Target, a Caenorhabditis doublecortin domain-containing protein (possibly just one domain of it): MKPTKKPVLVVVKGGDRVGEPVPTYLAEIHGKASFKLPRVAQYIRFVKNEDNEFFDQQVILLCGAKIQTECGFWKSLQTGKVYSEGVTSYDKNKGALVIKNMGPGDFGMYSSAGVGGKFYNVQEKPASG

Starting minibinder, 78 residues: SLKLDDNRYLLVNGDDAYIMDEKPMIIFKVTAKREGDTLILTDESGNQYKLDLSKFSKKILEKRSKGFPKLAEILFNQ

Folding the sequences together gives this model.
């Protein structure tokens, strides 16, 4: 019998599921996404890598009156790669994070840095949906 | 992040750890404890999830934890 590298996750206490469903926003390439998250200076997102095997964690520091440099772009925490597609800002009136001109690398799960339990999933609309 | 099974991942955000399930899309906070080669993740309701770390090479675990100090702490008990 050949050993496998696949992890085996065994639940030792079965019962009621914890956690909340993550709400989803469906967006189009070159379109706009607008979804509610708490307002903070820094946001995180989890996007699958090109092989769809695991999530790359990325951060953005939003530009503002006190933060005018080294801001306004998503950056991978693991690789340091900078992503300059899509324009990300926060709409105070709607309480929403907004991404304009969505690129392929903008789809994933979003959260406010340092604010646990609030996540928003941004998926690409199906082509014929 | 560390893939746990077909649909679930161990993710970290700062000092907090989460299990994220893709089907259905849910996420919940866990605490982690390593006992030998067994990683025990405990959610806020007390459910426990066990992962056998001996099924990973040390190089794979190091690669997955690069850039994620909390994940490295969890996987290497540091």

The site spans target strands carrying L9, I44, F46, F55 and M109, along with loop residues such as V18, E20, V22, Q78 and F119. The binder starts out covering it mainly with its own strands, while the region around its helix reaches the target's F54, Q57 and Q78. All structures and binding outcomes here are computed, with no affinity measurement behind them. Each mutant is made from, and compared with, the best design so far, which I call the reference.

The first mutant is I27T, and predicted binding is improved. On the binder's fourth strand, isoleucine lies against the target's V22 and F119. Threonine keeps F119, gives up V22 and forms a backbone hydrogen bond with target E20, while the binder's F28 picks up target R17. A smaller side chain that is still beta-branched may let the two backbones settle together. I27T joins the reference.

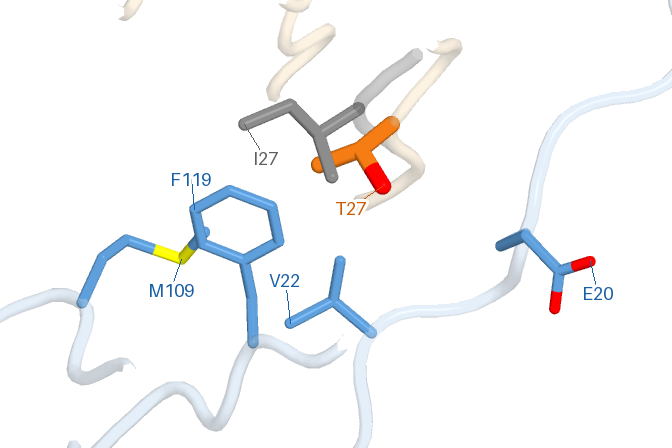
I27T beside target E20, V22, M109 and F119, with the old side chain gray, the new one orange and target residues blue. Only one of the repeated predictions is pictured each time, with dashes for its possible hydrogen bonds; the discussion ignores those that don't recur across predictions.

With Y9P, predicted binding is unchanged. Proline takes over the tyrosine's contact with target F55, so a small nonpolar ring seems sufficient on this part of the second strand. Elsewhere, the binder's L4 leaves target L9 and its E22 loses a salt bridge to target K48, while its L11 and M20 gain hydrophobic contacts. The reference keeps Y9.

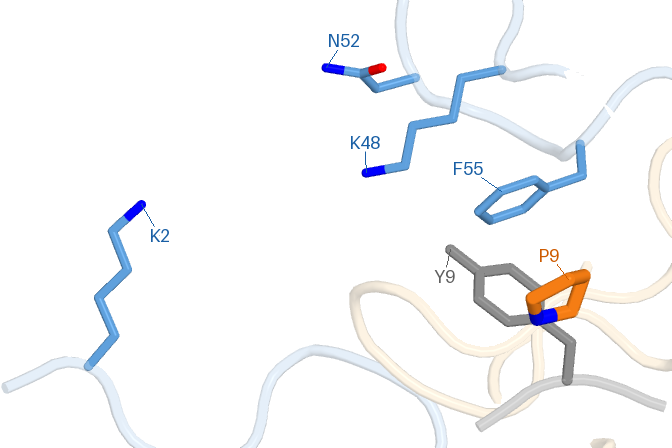
Y9P with target K48, N52 and F55.

L4K gives a much poorer predicted binder. The leucine, on the first strand, rests against target L9, whereas lysine finds no steady partner. A charge is a poor match for that hydrophobic spot. However, Y9P loses the same contact without a net penalty, so lysine may also disturb the binder's own packing. L4 stays.

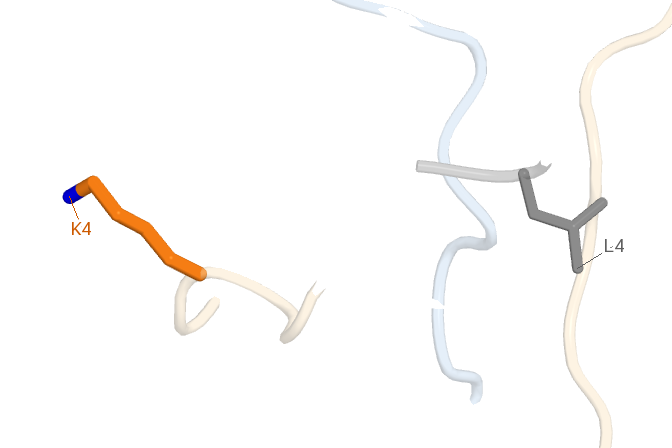
L4K, with the old binder overlaid on the new pose and no target residue near enough to draw.

For N13Y, the modelled interface deteriorates. This second-strand asparagine touches the target's I44 and A113 and hydrogen bonds to S111 and the backbone of S112, G114 and V115. Tyrosine adds contact with target F46 and F119, but of those bonds it keeps only the ones to S111 and V115. A compact amide apparently serves this loop's exposed backbone better than a large ring, and N13 is retained.

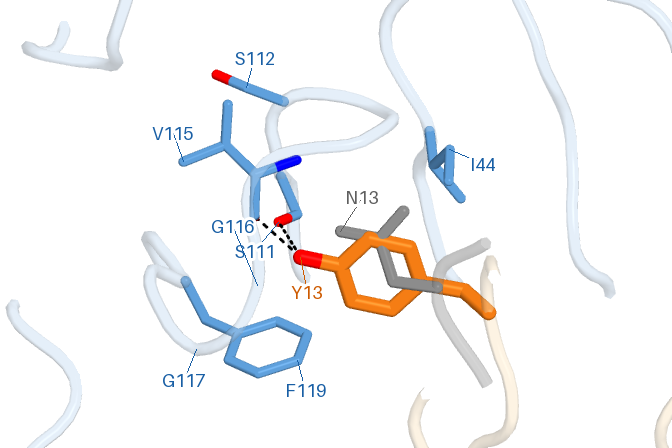
N13Y among target I44, S111, S112, V115 and F119.

R64A leaves predicted binding about the same. From the helix, arginine forms a salt bridge with target E53 and leans on F54, and alanine holds neither contact. These interactions seem to add little on balance, as often happens with flexible charged side chains. The mutation is not adopted.

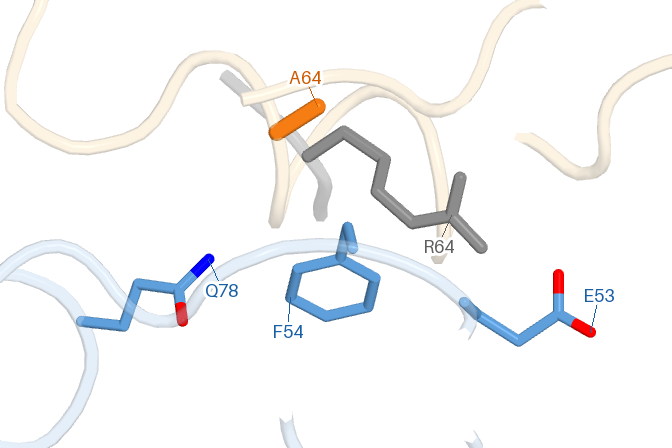
R64A near target E53, F54 and Q78.

Next is T27L+F56Y, a poorer predicted binder. Leucine preserves the backbone bond to target E20 and the contact with F119, and adds M109. In the loop before the helix, tyrosine meets target P7 just as phenylalanine does. The binder's Y18 loses some contact with target G116 and G117. This mutant cannot separate the two mutations, and neither is kept.

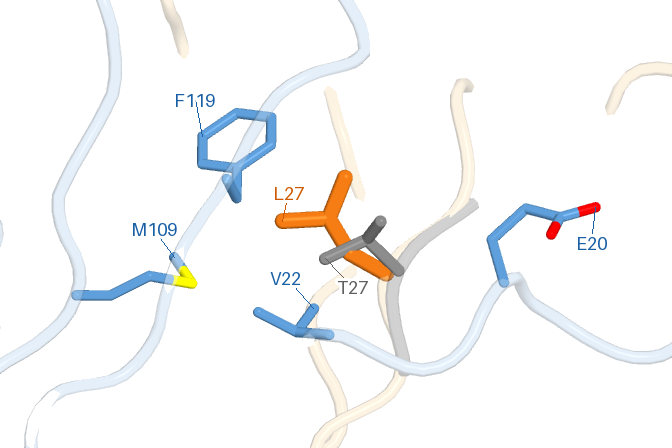
The T27L mutation with target E20, V22, M109 and F119.

Predicted binding is reduced by Y9Q+Y18V. Glutamine leaves target F55 and only grazes E53 and F54. On the third strand, valine still reaches target F119 but loses the tyrosine's contact with G116 and G117, including a hydrogen bond to the G117 backbone. Either the polar replacement at 9 or the shorter one at 18 could be responsible. Both tyrosines remain.

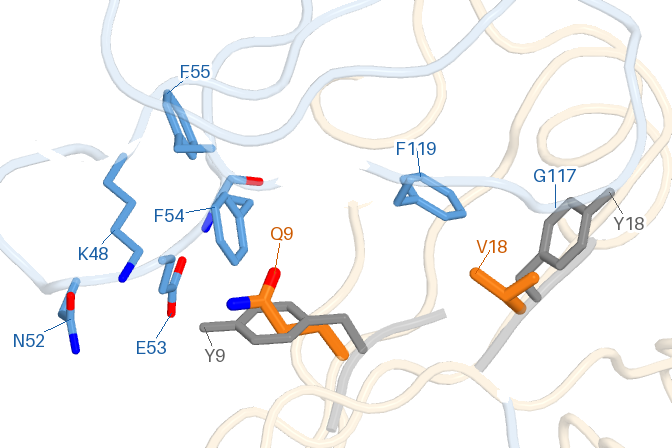
Y9Q+Y18V with target E53, F54, F55, G117 and F119.

Q48I makes no appreciable difference to predicted binding. Glutamine, on the sixth strand, pairs through its backbone with target V12. Isoleucine extends that pairing to K13 and adds side-chain contact with both target residues. Backbone pairing is available to either amino acid, which may explain the tolerance. The reference keeps Q48.

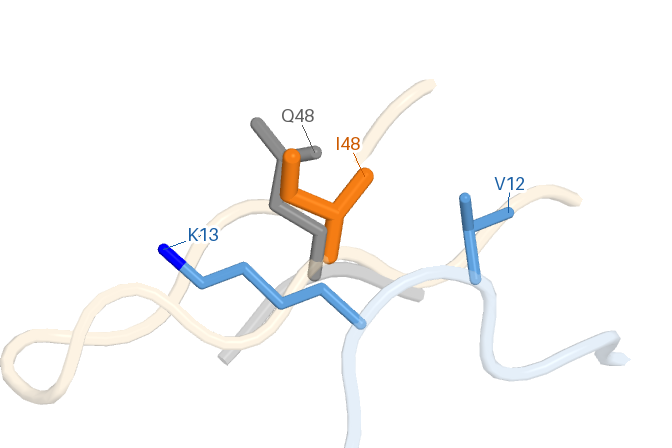
Q48I alongside target V12 and K13.

With T27L alone, the modelled interface deteriorates. Leucine touches target M109 and F119, but this time the backbone bond to E20 disappears, as does the contact between binder F28 and target R17. So T27L could account for the earlier double mutant without F56Y. Since that mutant retains the E20 bond, the bond cannot be the whole explanation. Threonine outperforms both isoleucine and leucine, suggesting a preference for something smaller or more polar, and it stays.

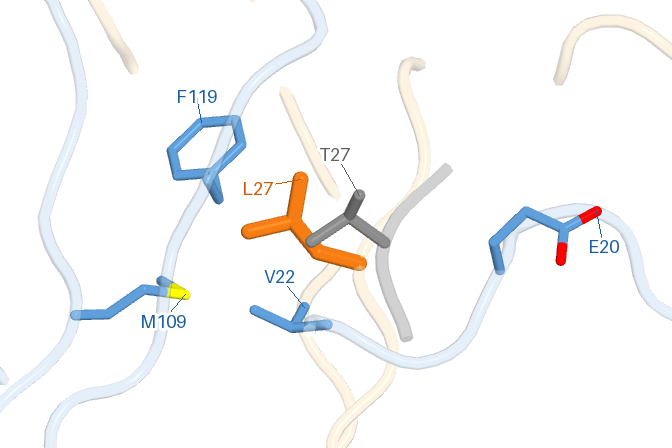
T27L as a single mutation, facing target E20, V22, M109 and F119.

G67K reduces predicted binding. Glycine, in the loop after the helix, only brushes target L77, while lysine lies against Q78 and hydrogen bonds to its backbone. Meanwhile the binder's N13 loses its bonds to target S111, S112 and G114. Replacing a flexible glycine may shift the binder enough to trade those bonds for a less useful local one. G67 is kept.

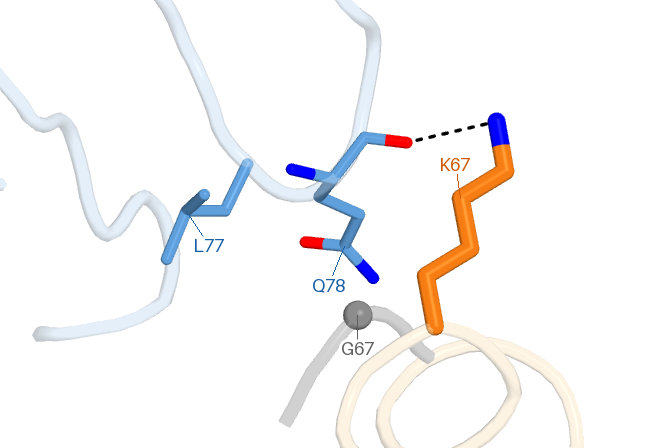
G67K next to target L77 and Q78.

I60Y is a better predicted binder. The isoleucine, in the helix, has no consistent contact with the target, but tyrosine reaches M1 and P3 at the target's N-terminus. An aromatic ring suits methionine and proline, and the added nonpolar contact is a plausible source of the gain. The binder's M25 also picks up target M109. The reference now carries I27T+I60Y.

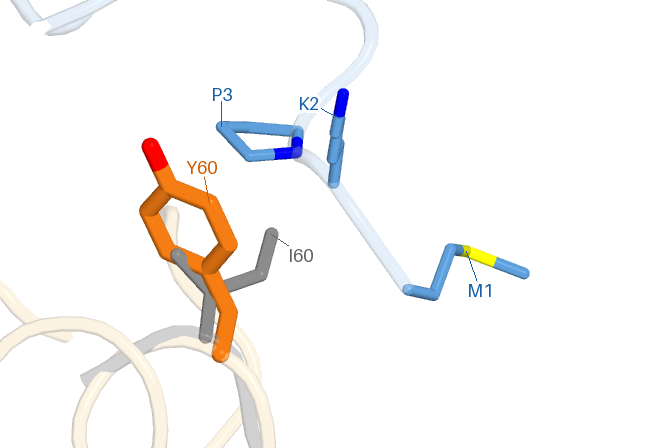
I60Y with target M1, K2 and P3.

After Y60R, predicted binding is sharply reduced. Arginine loses the contacts with target M1 and P3 and settles on nothing else. Isoleucine makes no such contacts either, so their loss may be only part of the cost. A positive charge may also sit badly near the target's lysine-rich N-terminus or against the binder's own core. Y60 stays.

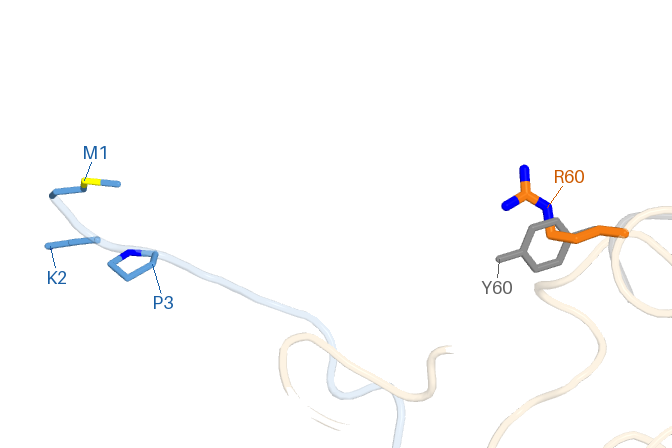
Y60R near target M1, K2 and P3.

The modelled interface deteriorates with D16E+K66G. Before and after, position 16 on the third strand just skims target G116, and loop position 66 skims L77 and Q78. Farther off, binder M25 loses target M109, and binder N47 loses a hydrogen bond to the target's D16 backbone. The local contacts explain little and implicate neither mutation in particular. Both are dropped.

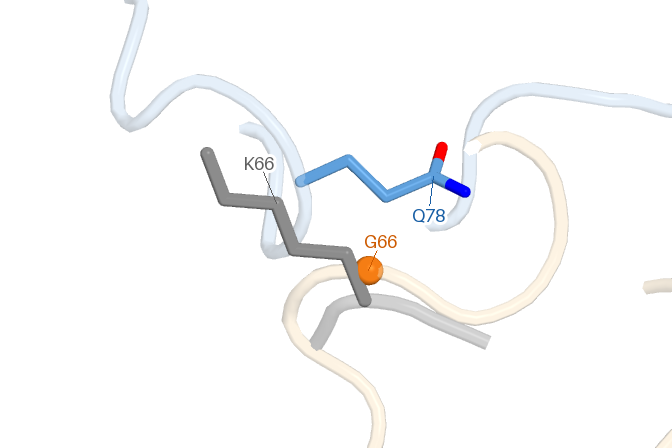
The K66G mutation beside target Q78.

L11F+G67I is a far poorer predicted binder. On the second strand, phenylalanine extends the leucine's contact with target F46 to M109 and F119. Isoleucine at 67 presses against target L77, while binder K63 loses its backbone hydrogen bond to target Q78. Crowding at 11 could be the problem, as could losing the glycine, which would agree with G67K. Neither mutation goes forward.

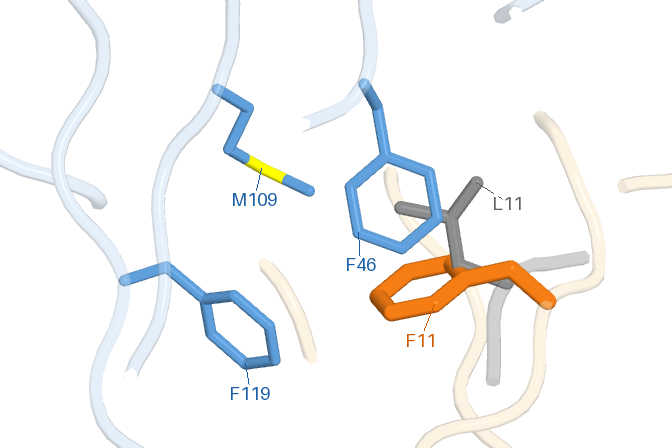
The L11F mutation against target F46, M109 and F119.

K66L strongly reduces predicted binding. Lysine and leucine both make only glancing contact with target L77 and Q78, so the local contacts don't explain the drop. As with D16E+K66G, binder M25 and N47 lose their contacts with target M109 and D16. Lysine may help maintain the shape or placement of this loop, and it remains.

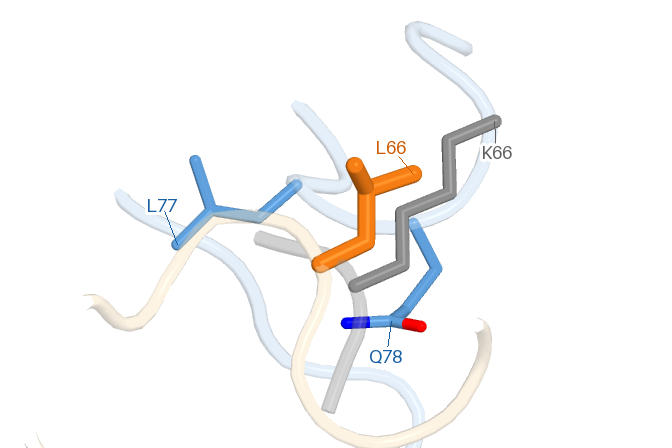
K66L with target L77 and Q78.

With T42I+F68T, the modelled interface improves. Position 42, on the fifth strand, has no steady target contact in either form. Loop residue F68 lies against target Q57, L77 and Q78, whereas threonine only grazes Q57 and L77, and binder K66 now settles against Q78. Removing a bulky ring may ease the fit on this partly polar patch, or isoleucine may stabilize the binder's sheet. Neither is tested alone, and both enter the reference.

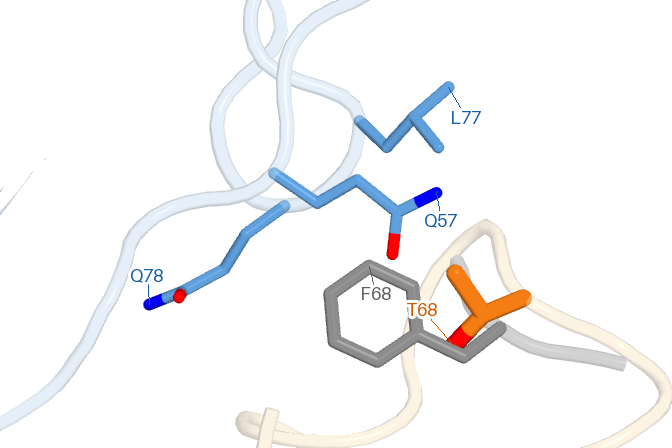
The F68T mutation with target Q57, L77 and Q78.

F28L is a poorer predicted binder. The fourth-strand phenylalanine spans target R17, V18 and G19, while leucine reaches only G19. The binder's Y49 also loses its packing and hydrogen bond with target R17. The broad ring probably covers this loop better and helps position the arginine for Y49. F28 is retained.

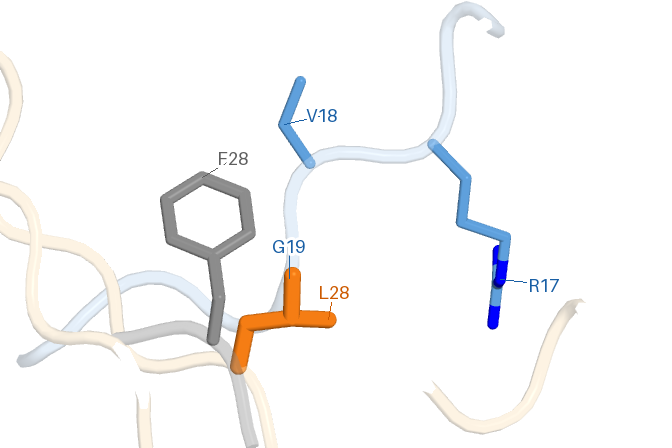
F28L over target R17, V18 and G19.

Predicted binding is unchanged for K63E. This helix lysine has only marginal contact with target Q78, and the glutamate variant hydrogen bonds to it through the binder's backbone. Tolerance of a charge reversal suggests that the side chain contributes little. The reference keeps K63.

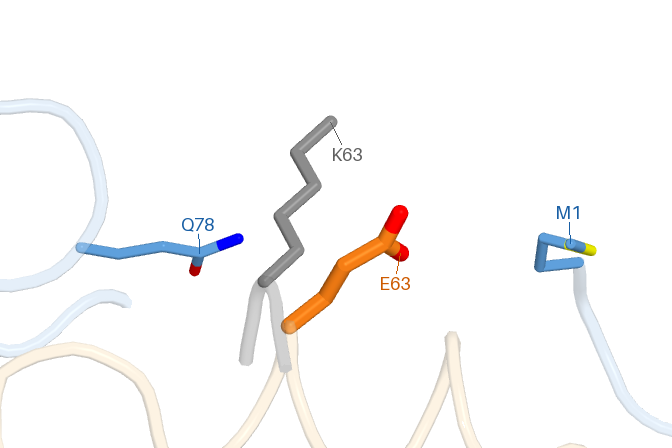
K63E near target M1 and Q78.

M25F+R64E reduces predicted binding. In the loop before the fourth strand, phenylalanine keeps the methionine's backbone bond to target V22 and its contacts with M109 and N121, but no longer nestles against V22. Glutamate at 64 loses target F54 and the hydrogen bond to Q78, and puts a negative charge near target E53. The earlier tolerance of R64A hints at M25F as the cause, but alanine does not test charge repulsion. Neither mutation is adopted.

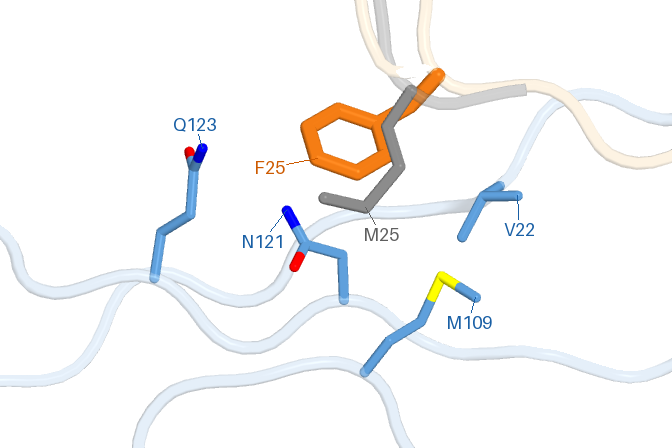
The M25F mutation with target V22, M109 and N121.

The best design overall is I27T+T42I+I60Y+F68T, a much better predicted binder than the start, with a confidently modelled interface.

Final sequence: SLKLDDNRYLLVNGDDAYIMDEKPMITFKVTAKREGDTLILIDESGNQYKLDLSKFSKKYLEKRSKGTPKLAEILFNQ

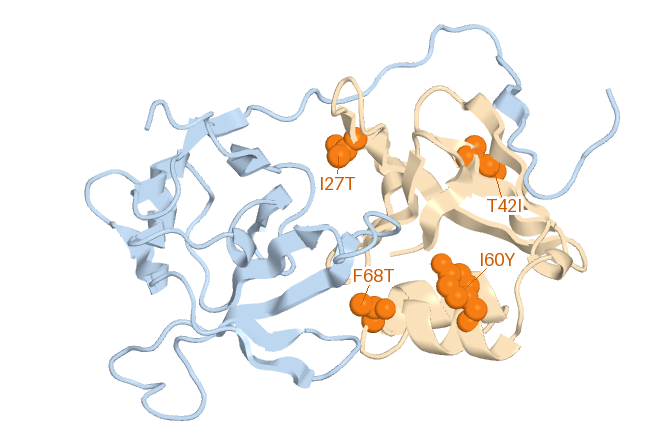
The final complex, with the target pale blue, the binder pale orange and the side chains that differ from the start as orange spheres.

For this target, the predictions favor backbone pairing supported by well-fitted side chains. In the final model, binder M25 and T27 pair with target V22 and E20, and binder Q48 pairs with target V11. Position 27 does best with a small threonine, and position 28 with an aromatic ring that shares target R17 with binder Y49. Position 13 favors asparagine, whose amide bonds to the target's S111–V115 segment. Binder Y9, L11, Y18 and M20 cover the hydrophobic patch of target F46, F55, M109 and F119, although proline also serves at 9.

Around the helix, the predictions favor tyrosine at 60, even though its contact with the target's N-terminus does not persist in the final model. They also favor lysine at 66, glycine at 67, and T68 in combination with I42. Positions 48 and 63 tolerate the substitutions tried, and 64 tolerates alanine.

They argue against a positive charge at 4 or 60, extra bulk at 13 or 27, shrinking F28, leucine at 66 and a side chain at 67. Several mutants add hydrophobic contact yet are poorer predicted binders, so check any new contact against the hydrogen bonds and packing it displaces.